Interviewer: The target is a thiol-disulfide isomerase from Bacteroidota, with this sequence: MLSIFTLFSQETITWETNYETALLKAKKENKLILMNFSGSDWCANCIRLEKAVFTTDAFFNYSKDKFILLRLDFPQRSKNKLSEEQTKHNEALAEKFNPEGEFPLVIILNTSGKTVGKTGYVDGGADPFIKTIEKIIN

The starting minibinder is: DDDDNLTPEEQKMPRAYWSFRLRYKIIVRRYNNIVAQGGNDVVATEELIRDVERLIREVGEKGSNDNMDALVAALQALLLALLQ

The two are predicted to dock like this:
Amino acid sequence: MLSIFTLFSQETITWETNYETALLKAKKENKLILMNFSGSDWCANCIRLEKAVFTTDAFFNYSKDKFILLRLDFPQRSKNKLSEEQTKHNEALAEKFNPEGEFPLVIILNTSGKTVGKTGYVDGGADPFIKTIEKIIN
Amino acid sequence: DDDDNLTPEEQKMPRAYWSFRLRYKIIVRRYNNIVAQGGNDVVATEELIRDVERLIREVGEKGSNDNMDALVAALQALLLALLQ
Repeated sequence: MLSIFTLFSQETITWETNYETALLKAKKENKLILMNFSGSDWCANCIRLEKAVFTTDAFFNYSKDKFILLRLDFPQRSKNKLSEEQTKHNEALAEKFNPEGEFPLVIILNTSGKTVGKTGYVDGGADPFIKTIEKIIN
Repeated sequence: DDDDNLTPEEQKMPRAYWSFRLRYKIIVRRYNNIVAQGGNDVVATEELIRDVERLIREVGEKGSNDNMDALVAALQALLLALLQ
């Protein structure tokens, strides 16, 4: 029973793509927001971070009870182009939270949308990344 | 698809370009907001001038190619508009 349920739960990591939806969920669930600015098809360290941290069981188990996950992608290849609406949404958030155009950039927000802290790329996989996040939120 | 055949060197150059292009788009949005508000916000205008000048320097430090040169030209035109 528990093994089957746990397997299905681990297969359902959900990243929001809409800021207002993420904010409403964070308020309802009393969680922080982990907001990741990514260049999924051009940013080498964004790709490394996704593969070594965000897709791992260690990060899933760490984050599921603490964060609403919000992904703000900026793909540049024509086959990966986002809708105009999603692109404008992501650019507006970059104006507010990432005016220097840093990639990757991870920002932690509280339920009021205020920045708690931020980090760039962290080498070494999920454990060093989680330790960095723990320093930010504690 | 031609977009899928980027070399490591092309990927490095496009990465720097795409970050600079996002900053340029943000700068243009800020400029348009200043103009829409009547153009008389001295603090916002001075902050934007500094950010434009800094971006011109940073793009110049990465070297020159047609895309970088076009971006510098667009930023220089915007800077001239802000100084008027």

Designer: Every structure and every effect on binding here is a computed prediction, not a measurement.

Interviewer: Does the binder replacement D3E leave predicted binding unchanged?

Designer: Yes, essentially unchanged. D3, in the binder's opening loop, only grazes target S78, and the longer glutamate keeps the charge but finds no lasting partner. The starting design remains the current lead.

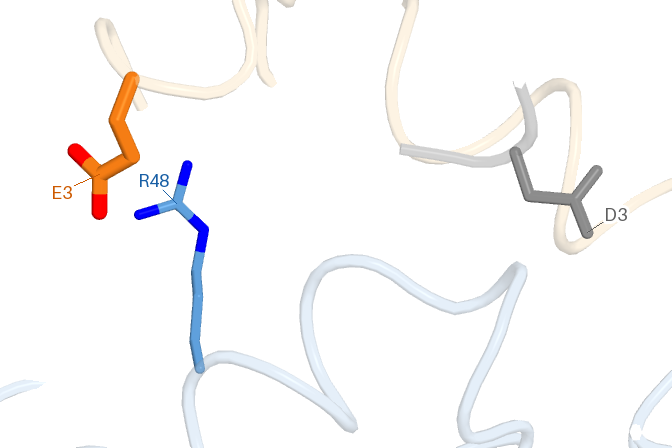
D3E near target R48, with the old binder laid onto the new pose; the old side chain is gray, the new one orange and target residues blue. In every panel, a dashed line is a polar contact in that particular model; some don't hold up in repeat predictions, and the text doesn't count them.

Interviewer: With R15E, would you expect a stronger or weaker binder?

Designer: Far stronger, in the prediction. In the binder's first helix, R15 rests against target W42. Glutamate keeps that contact, adds target C43 and hydrogen-bonds to the backbone of target A44. A carboxylate can accept a bond from a backbone NH, as arginine's side chain cannot, which probably explains the gain. This mutant becomes the current lead.

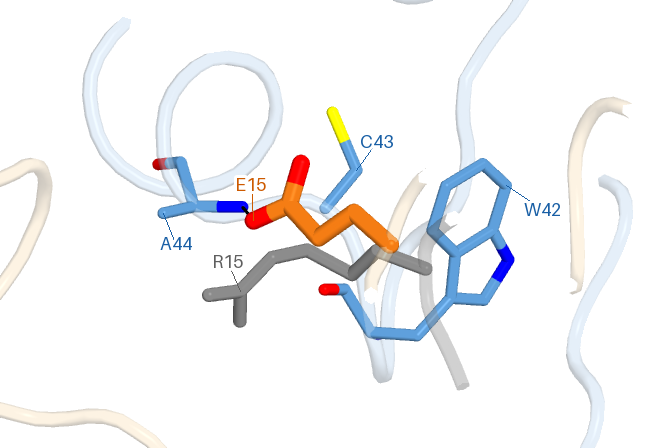
R15E beside target W42, C43 and A44.

Interviewer: Are S19Q, I26Y and R54K together bad news for predicted binding?

Designer: Yes, modelled binding falls, so they are dropped. Binder Q19 trades a hydrogen bond to target G101's backbone for contact with W42. Binder Y26 bonds to the backbone of target A94 and N98, while K54, in the second helix, keeps the salt bridge to target E100. The pose shifts, and binder L22 loses target A94. Added bulk may displace the helix, but no single replacement can be blamed.

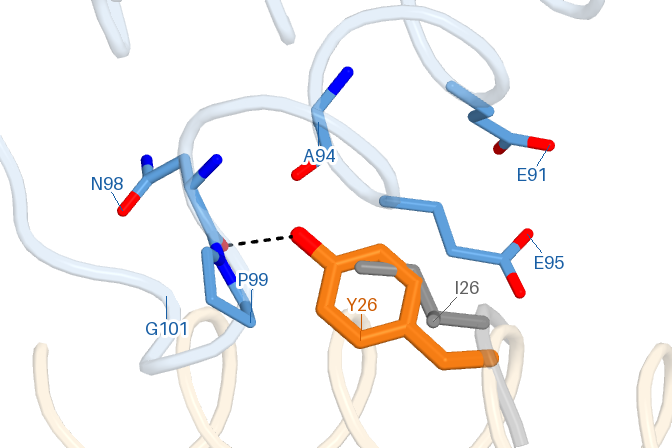
I26Y among target E91, A94, E95, N98, P99 and G101.

Interviewer: True or false: E15I would boost predicted affinity.

Designer: False; computed affinity drops sharply. Isoleucine still touches target W42 but loses C43 and the bond to A44. Like arginine, it has no side-chain acceptor, which supports the idea that this hydrogen bond matters. The binder keeps E15.

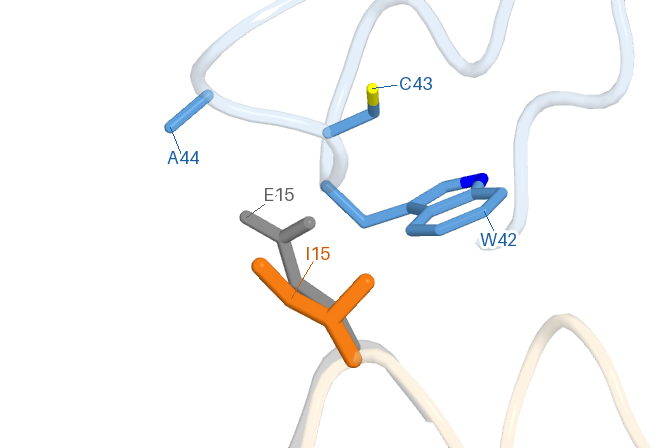
E15I beside target W42, C43 and A44.

Interviewer: Would N5F with L22K be a step backward?

Designer: Yes, predicted binding is much worse, and neither is kept. The binder's loop residue N5 has no stable contact, whereas its L22 nestles against target F74, A94 and F103. Burying a charge in that hydrophobic patch is the likely cost. However, the replacements come together, and the mutant cannot be placed reliably, so its contacts are unknown.

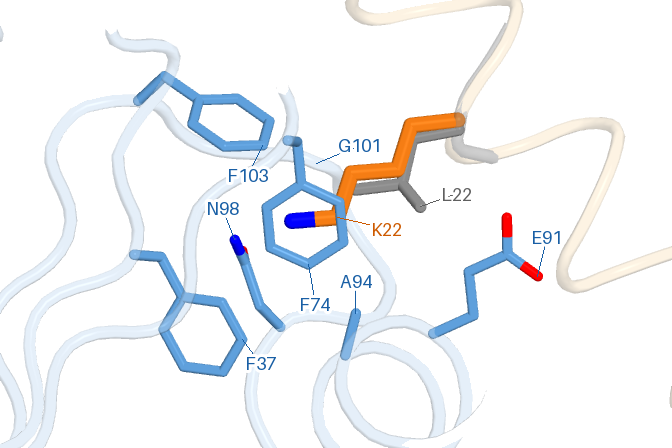
L22K laid onto the earlier design's pose, with target residues including F74, A94 and F103.

Interviewer: Does R29M improve modelled binding?

Designer: No, it's predicted to be roughly neutral. Binder R29, in the first helix, touches target A92 and forms a salt bridge with E95. Methionine instead lies against target E91 and E95, so either packing compensates or the bridge contributes little. R29 stays.

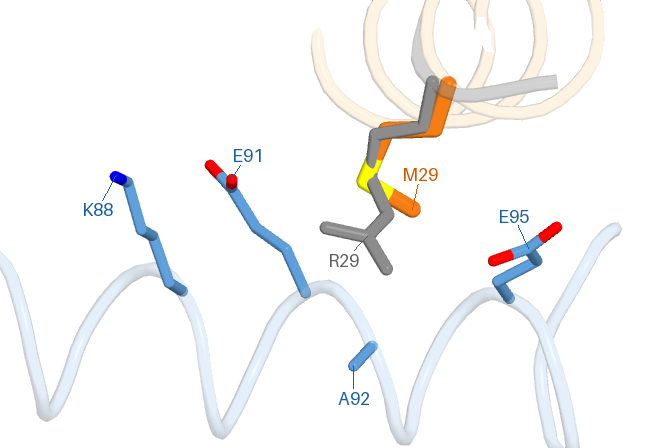
R29M with target K88, E91, A92 and E95.

Interviewer: Does D2G leave predicted binding where it is?

Designer: Yes, about level. The binder's loop loses a glancing contact with target R48, while its R29 picks up target E91. Neither seems to count for much, and the current lead stands.

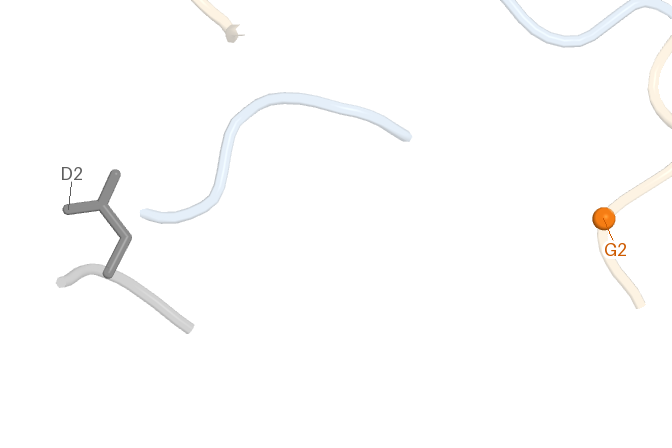
D2G, with the old binder laid onto the new pose and no target residue close enough to draw.

Interviewer: Would you expect D3Y, E10M and R23Y to make a stronger or weaker binder?

Designer: Much weaker, as modelled, so none is kept. Binder position 3 stays free of the target, and M10 gains target R77. Binder Y23 reaches target P99 and the backbone of N98 but gives up arginine's salt bridge to E100. The pose moves, and binder L22 and I26 both lose target A94. The missing charge pair is a plausible cause, though it isn't isolated.

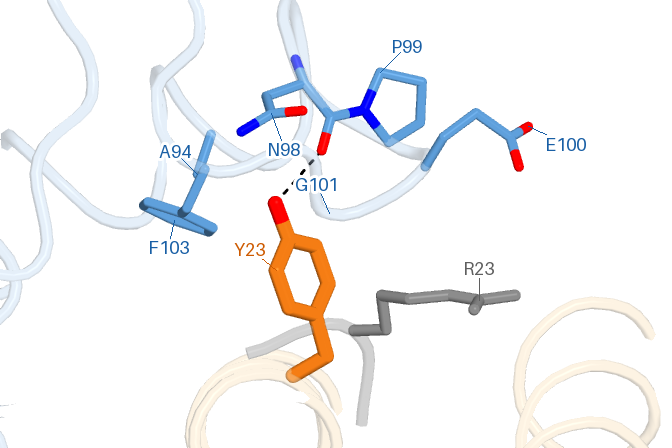
R23Y with target A94, N98, P99, E100, G101 and F103.

Interviewer: Is D3W with R29Q bad news for predicted binding?

Designer: Yes, computed binding weakens, and the current lead holds. Binder W3 reaches target W42, while Q29 still touches target E95 but loses the salt bridge and target A92. Methionine gives those up harmlessly, so their loss alone is a poor explanation. Glutamine may pack less well, or the tryptophan may interfere.

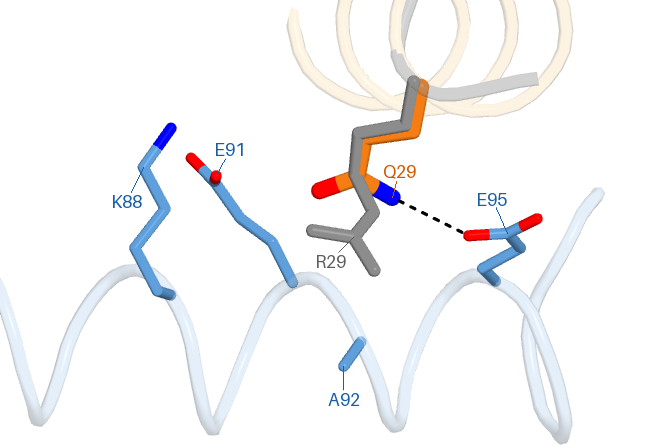
R29Q with target K88, E91, A92 and E95.

Interviewer: True or false: W18Y with N33R would raise predicted affinity.

Designer: True, modelled affinity rises, and both join the current lead. In the first helix, tyrosine preserves tryptophan's packing against target W42 and Q76. Binder N33 has no regular partner, but arginine forms a salt bridge with target E95, suiting that acidic helix. The pose also shifts, and binder R29 gains target E91. The credit could belong to either replacement or both.

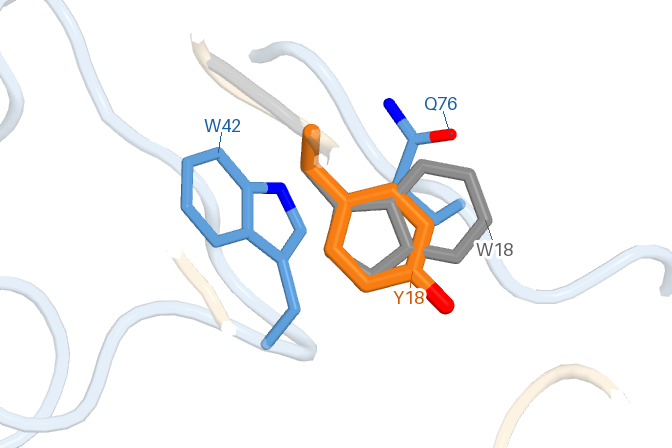
W18Y beside target W42 and Q76.

Interviewer: Would R23E, R29A and R30S set this binder back?

Designer: Yes, predicted binding worsens greatly, so the arginines stay. Binder R23 pairs with target E100, R29 pairs with target E95, and R30 leans on that same glutamate. The mutant has no trustworthy pose to inspect. Stripping positive charge from a helix facing acidic residues, while putting a negative charge near target E100, probably spoils the electrostatic match.

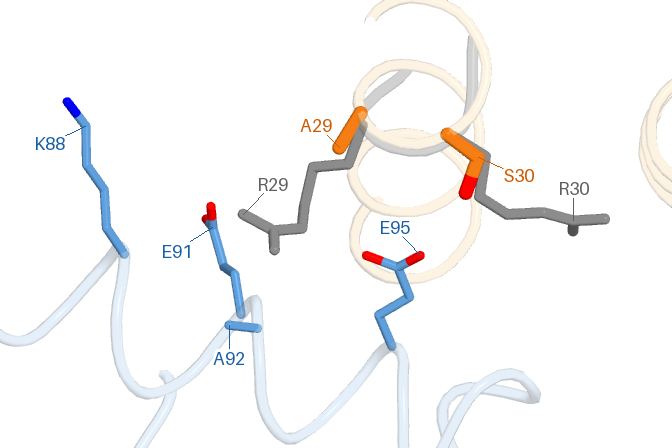
R29A and R30S laid onto the earlier design's pose, with target K88, E91, A92 and E95.

Interviewer: Do P14R, R21L and L80A improve modelled binding?

Designer: Yes, the prediction improves, and all three enter the current lead. The contacts don't explain why. Binder R14 only brushes target W42, position 21 skims target Q76 before and after, and position 80, in the third helix, stays unengaged. Binder R23 even loses its contact with target G101. Removing proline might steady the first helix, but that is conjecture.

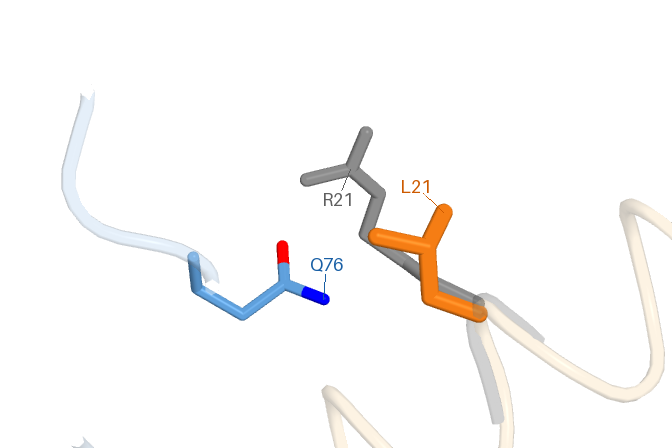
R21L near target Q76.

Interviewer: Does Q11M leave computed binding unchanged?

Designer: Yes, much the same. Binder Q11, early in the first helix, hydrogen-bonds to the backbone of target W42. Methionine loses that bond and settles on nothing else, suggesting the bond is dispensable. The current lead keeps Q11.

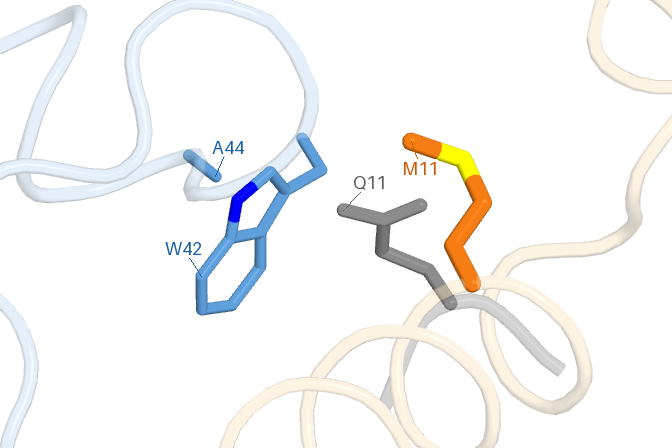
Q11M near target W42 and A44.

Interviewer: With S19R, is the expected binding stronger or weaker?

Designer: Neither; the prediction is comparable, so S19 stays. Serine bonds to the backbone of target G101. Arginine bonds to that of target F103 instead and lies against W42 and F103, apparently an even exchange.

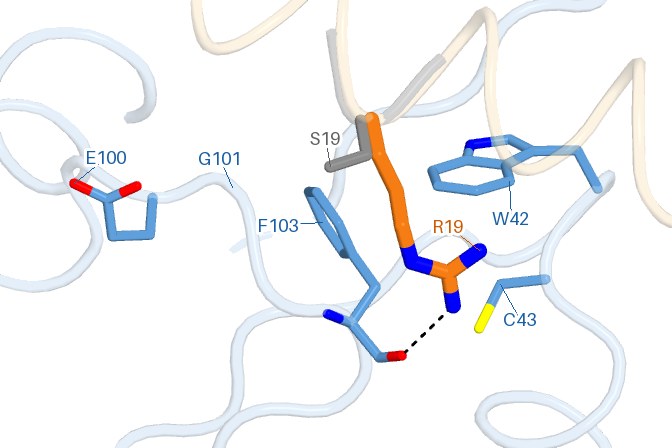
S19R with target W42, C43, E100, G101 and F103.

Interviewer: Is K62L bad news for predicted binding?

Designer: No, neither good nor bad. This position in the binder's second helix has no persistent target contact with either side chain, which probably explains the indifference. The replacement isn't carried forward.

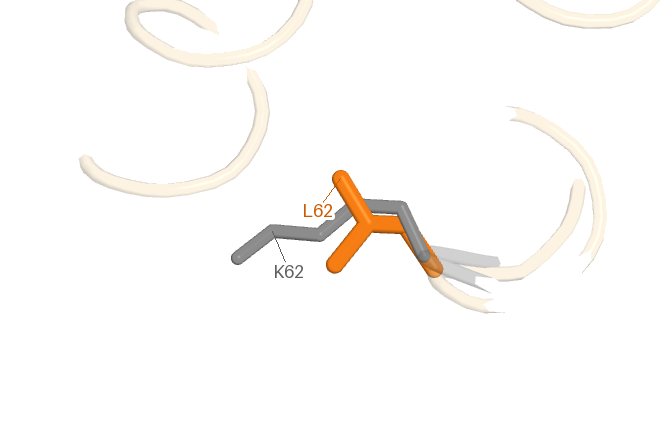
K62L, with no target residue close enough to draw.

Interviewer: True or false: E15D, L21M and R29Q would boost predicted affinity.

Designer: False; computed affinity goes down, and the mutant is set aside. Binder D15 keeps target W42 but loses C43 and the A44 bond, perhaps because aspartate is one carbon shorter. Binder M21 loses a faint touch on target Q76, and Q29 lacks the bridge to target E95, although binder R14 gains a bond to target W42's backbone. Position 15 is a natural suspect, but R29Q also appears in an earlier unfavorable mutant.

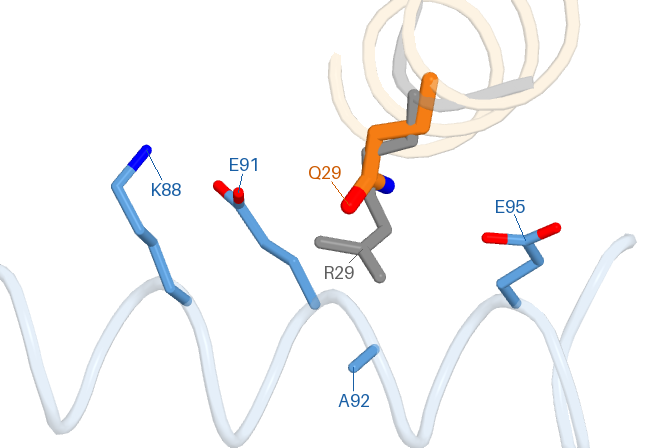
R29Q facing target K88, E91, A92 and E95.

Interviewer: Would D4E with R33Y be a step backward?

Designer: No, in the prediction it's more like standing still, and neither is adopted. Binder position 4 loses its salt bridge to target R77, and position 33 its bridge to target E95, while binder R30 gains contact with that glutamate. Neither bridge looks essential, which cautions against crediting N33R alone for the earlier gain.

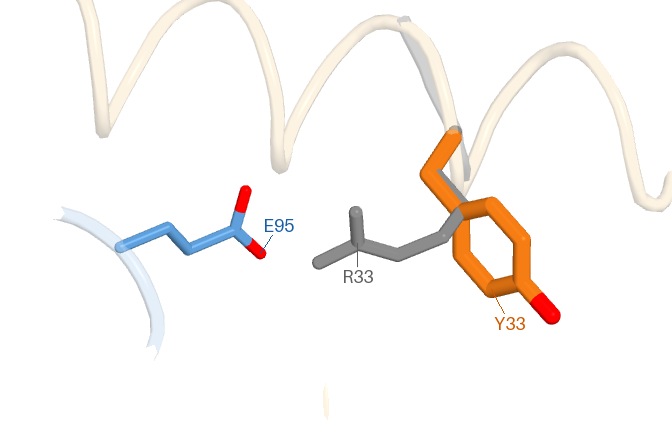
R33Y near target E95.

Interviewer: Which design comes out best overall?

Designer: The current lead, carrying P14R, R15E, W18Y, R21L, N33R and L80A. It is predicted to bind far better than the start, with a confidently modelled interface. Its sequence is: DDDDNLTPEEQKMREAYYSFLLRYKIIVRRYNRIVAQGGNDVVATEELIRDVERLIREVGEKGSNDNMDALVAALQALLAALLQ

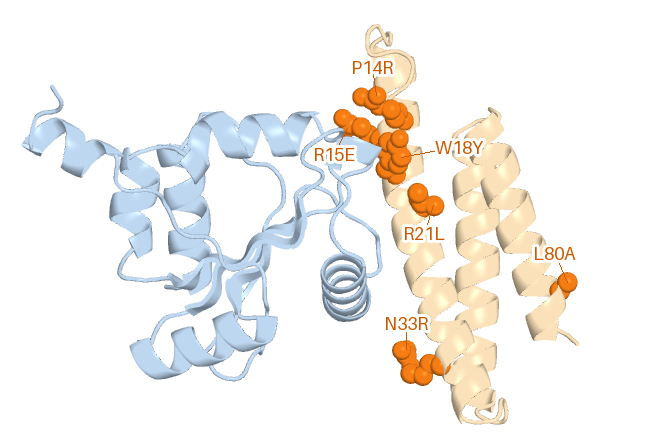
The whole final complex, with the target pale blue, the binder pale orange and side chains that differ from the start as orange spheres.

Interviewer: What does this target want from a binder?

Designer: The predictions favor an interface carried by the binder's first helix. The clearest preference is glutamate at position 15, reaching the backbone of target A44. The best design also sets an aromatic ring at 18 against target W42 and Q76, leucine at 22 against target F74, A94 and F103, and isoleucine at 26 against target A94, E95 and P99. Position 19 accepts serine or arginine, each bonding to the target's backbone.

Around that core, the predictions favor positive charge, with binder R23 and R54 facing target E100, and binder K25 and R29 facing target E91 and E95, though individual bridges to E95 appear expendable. They argue against arginine or isoleucine at 15. Less certainly, because the evidence comes from combined replacements, they also disfavor aspartate at 15, a charge at 22, a bulky ring at 26, glutamine at 29 and the loss of arginine at 23.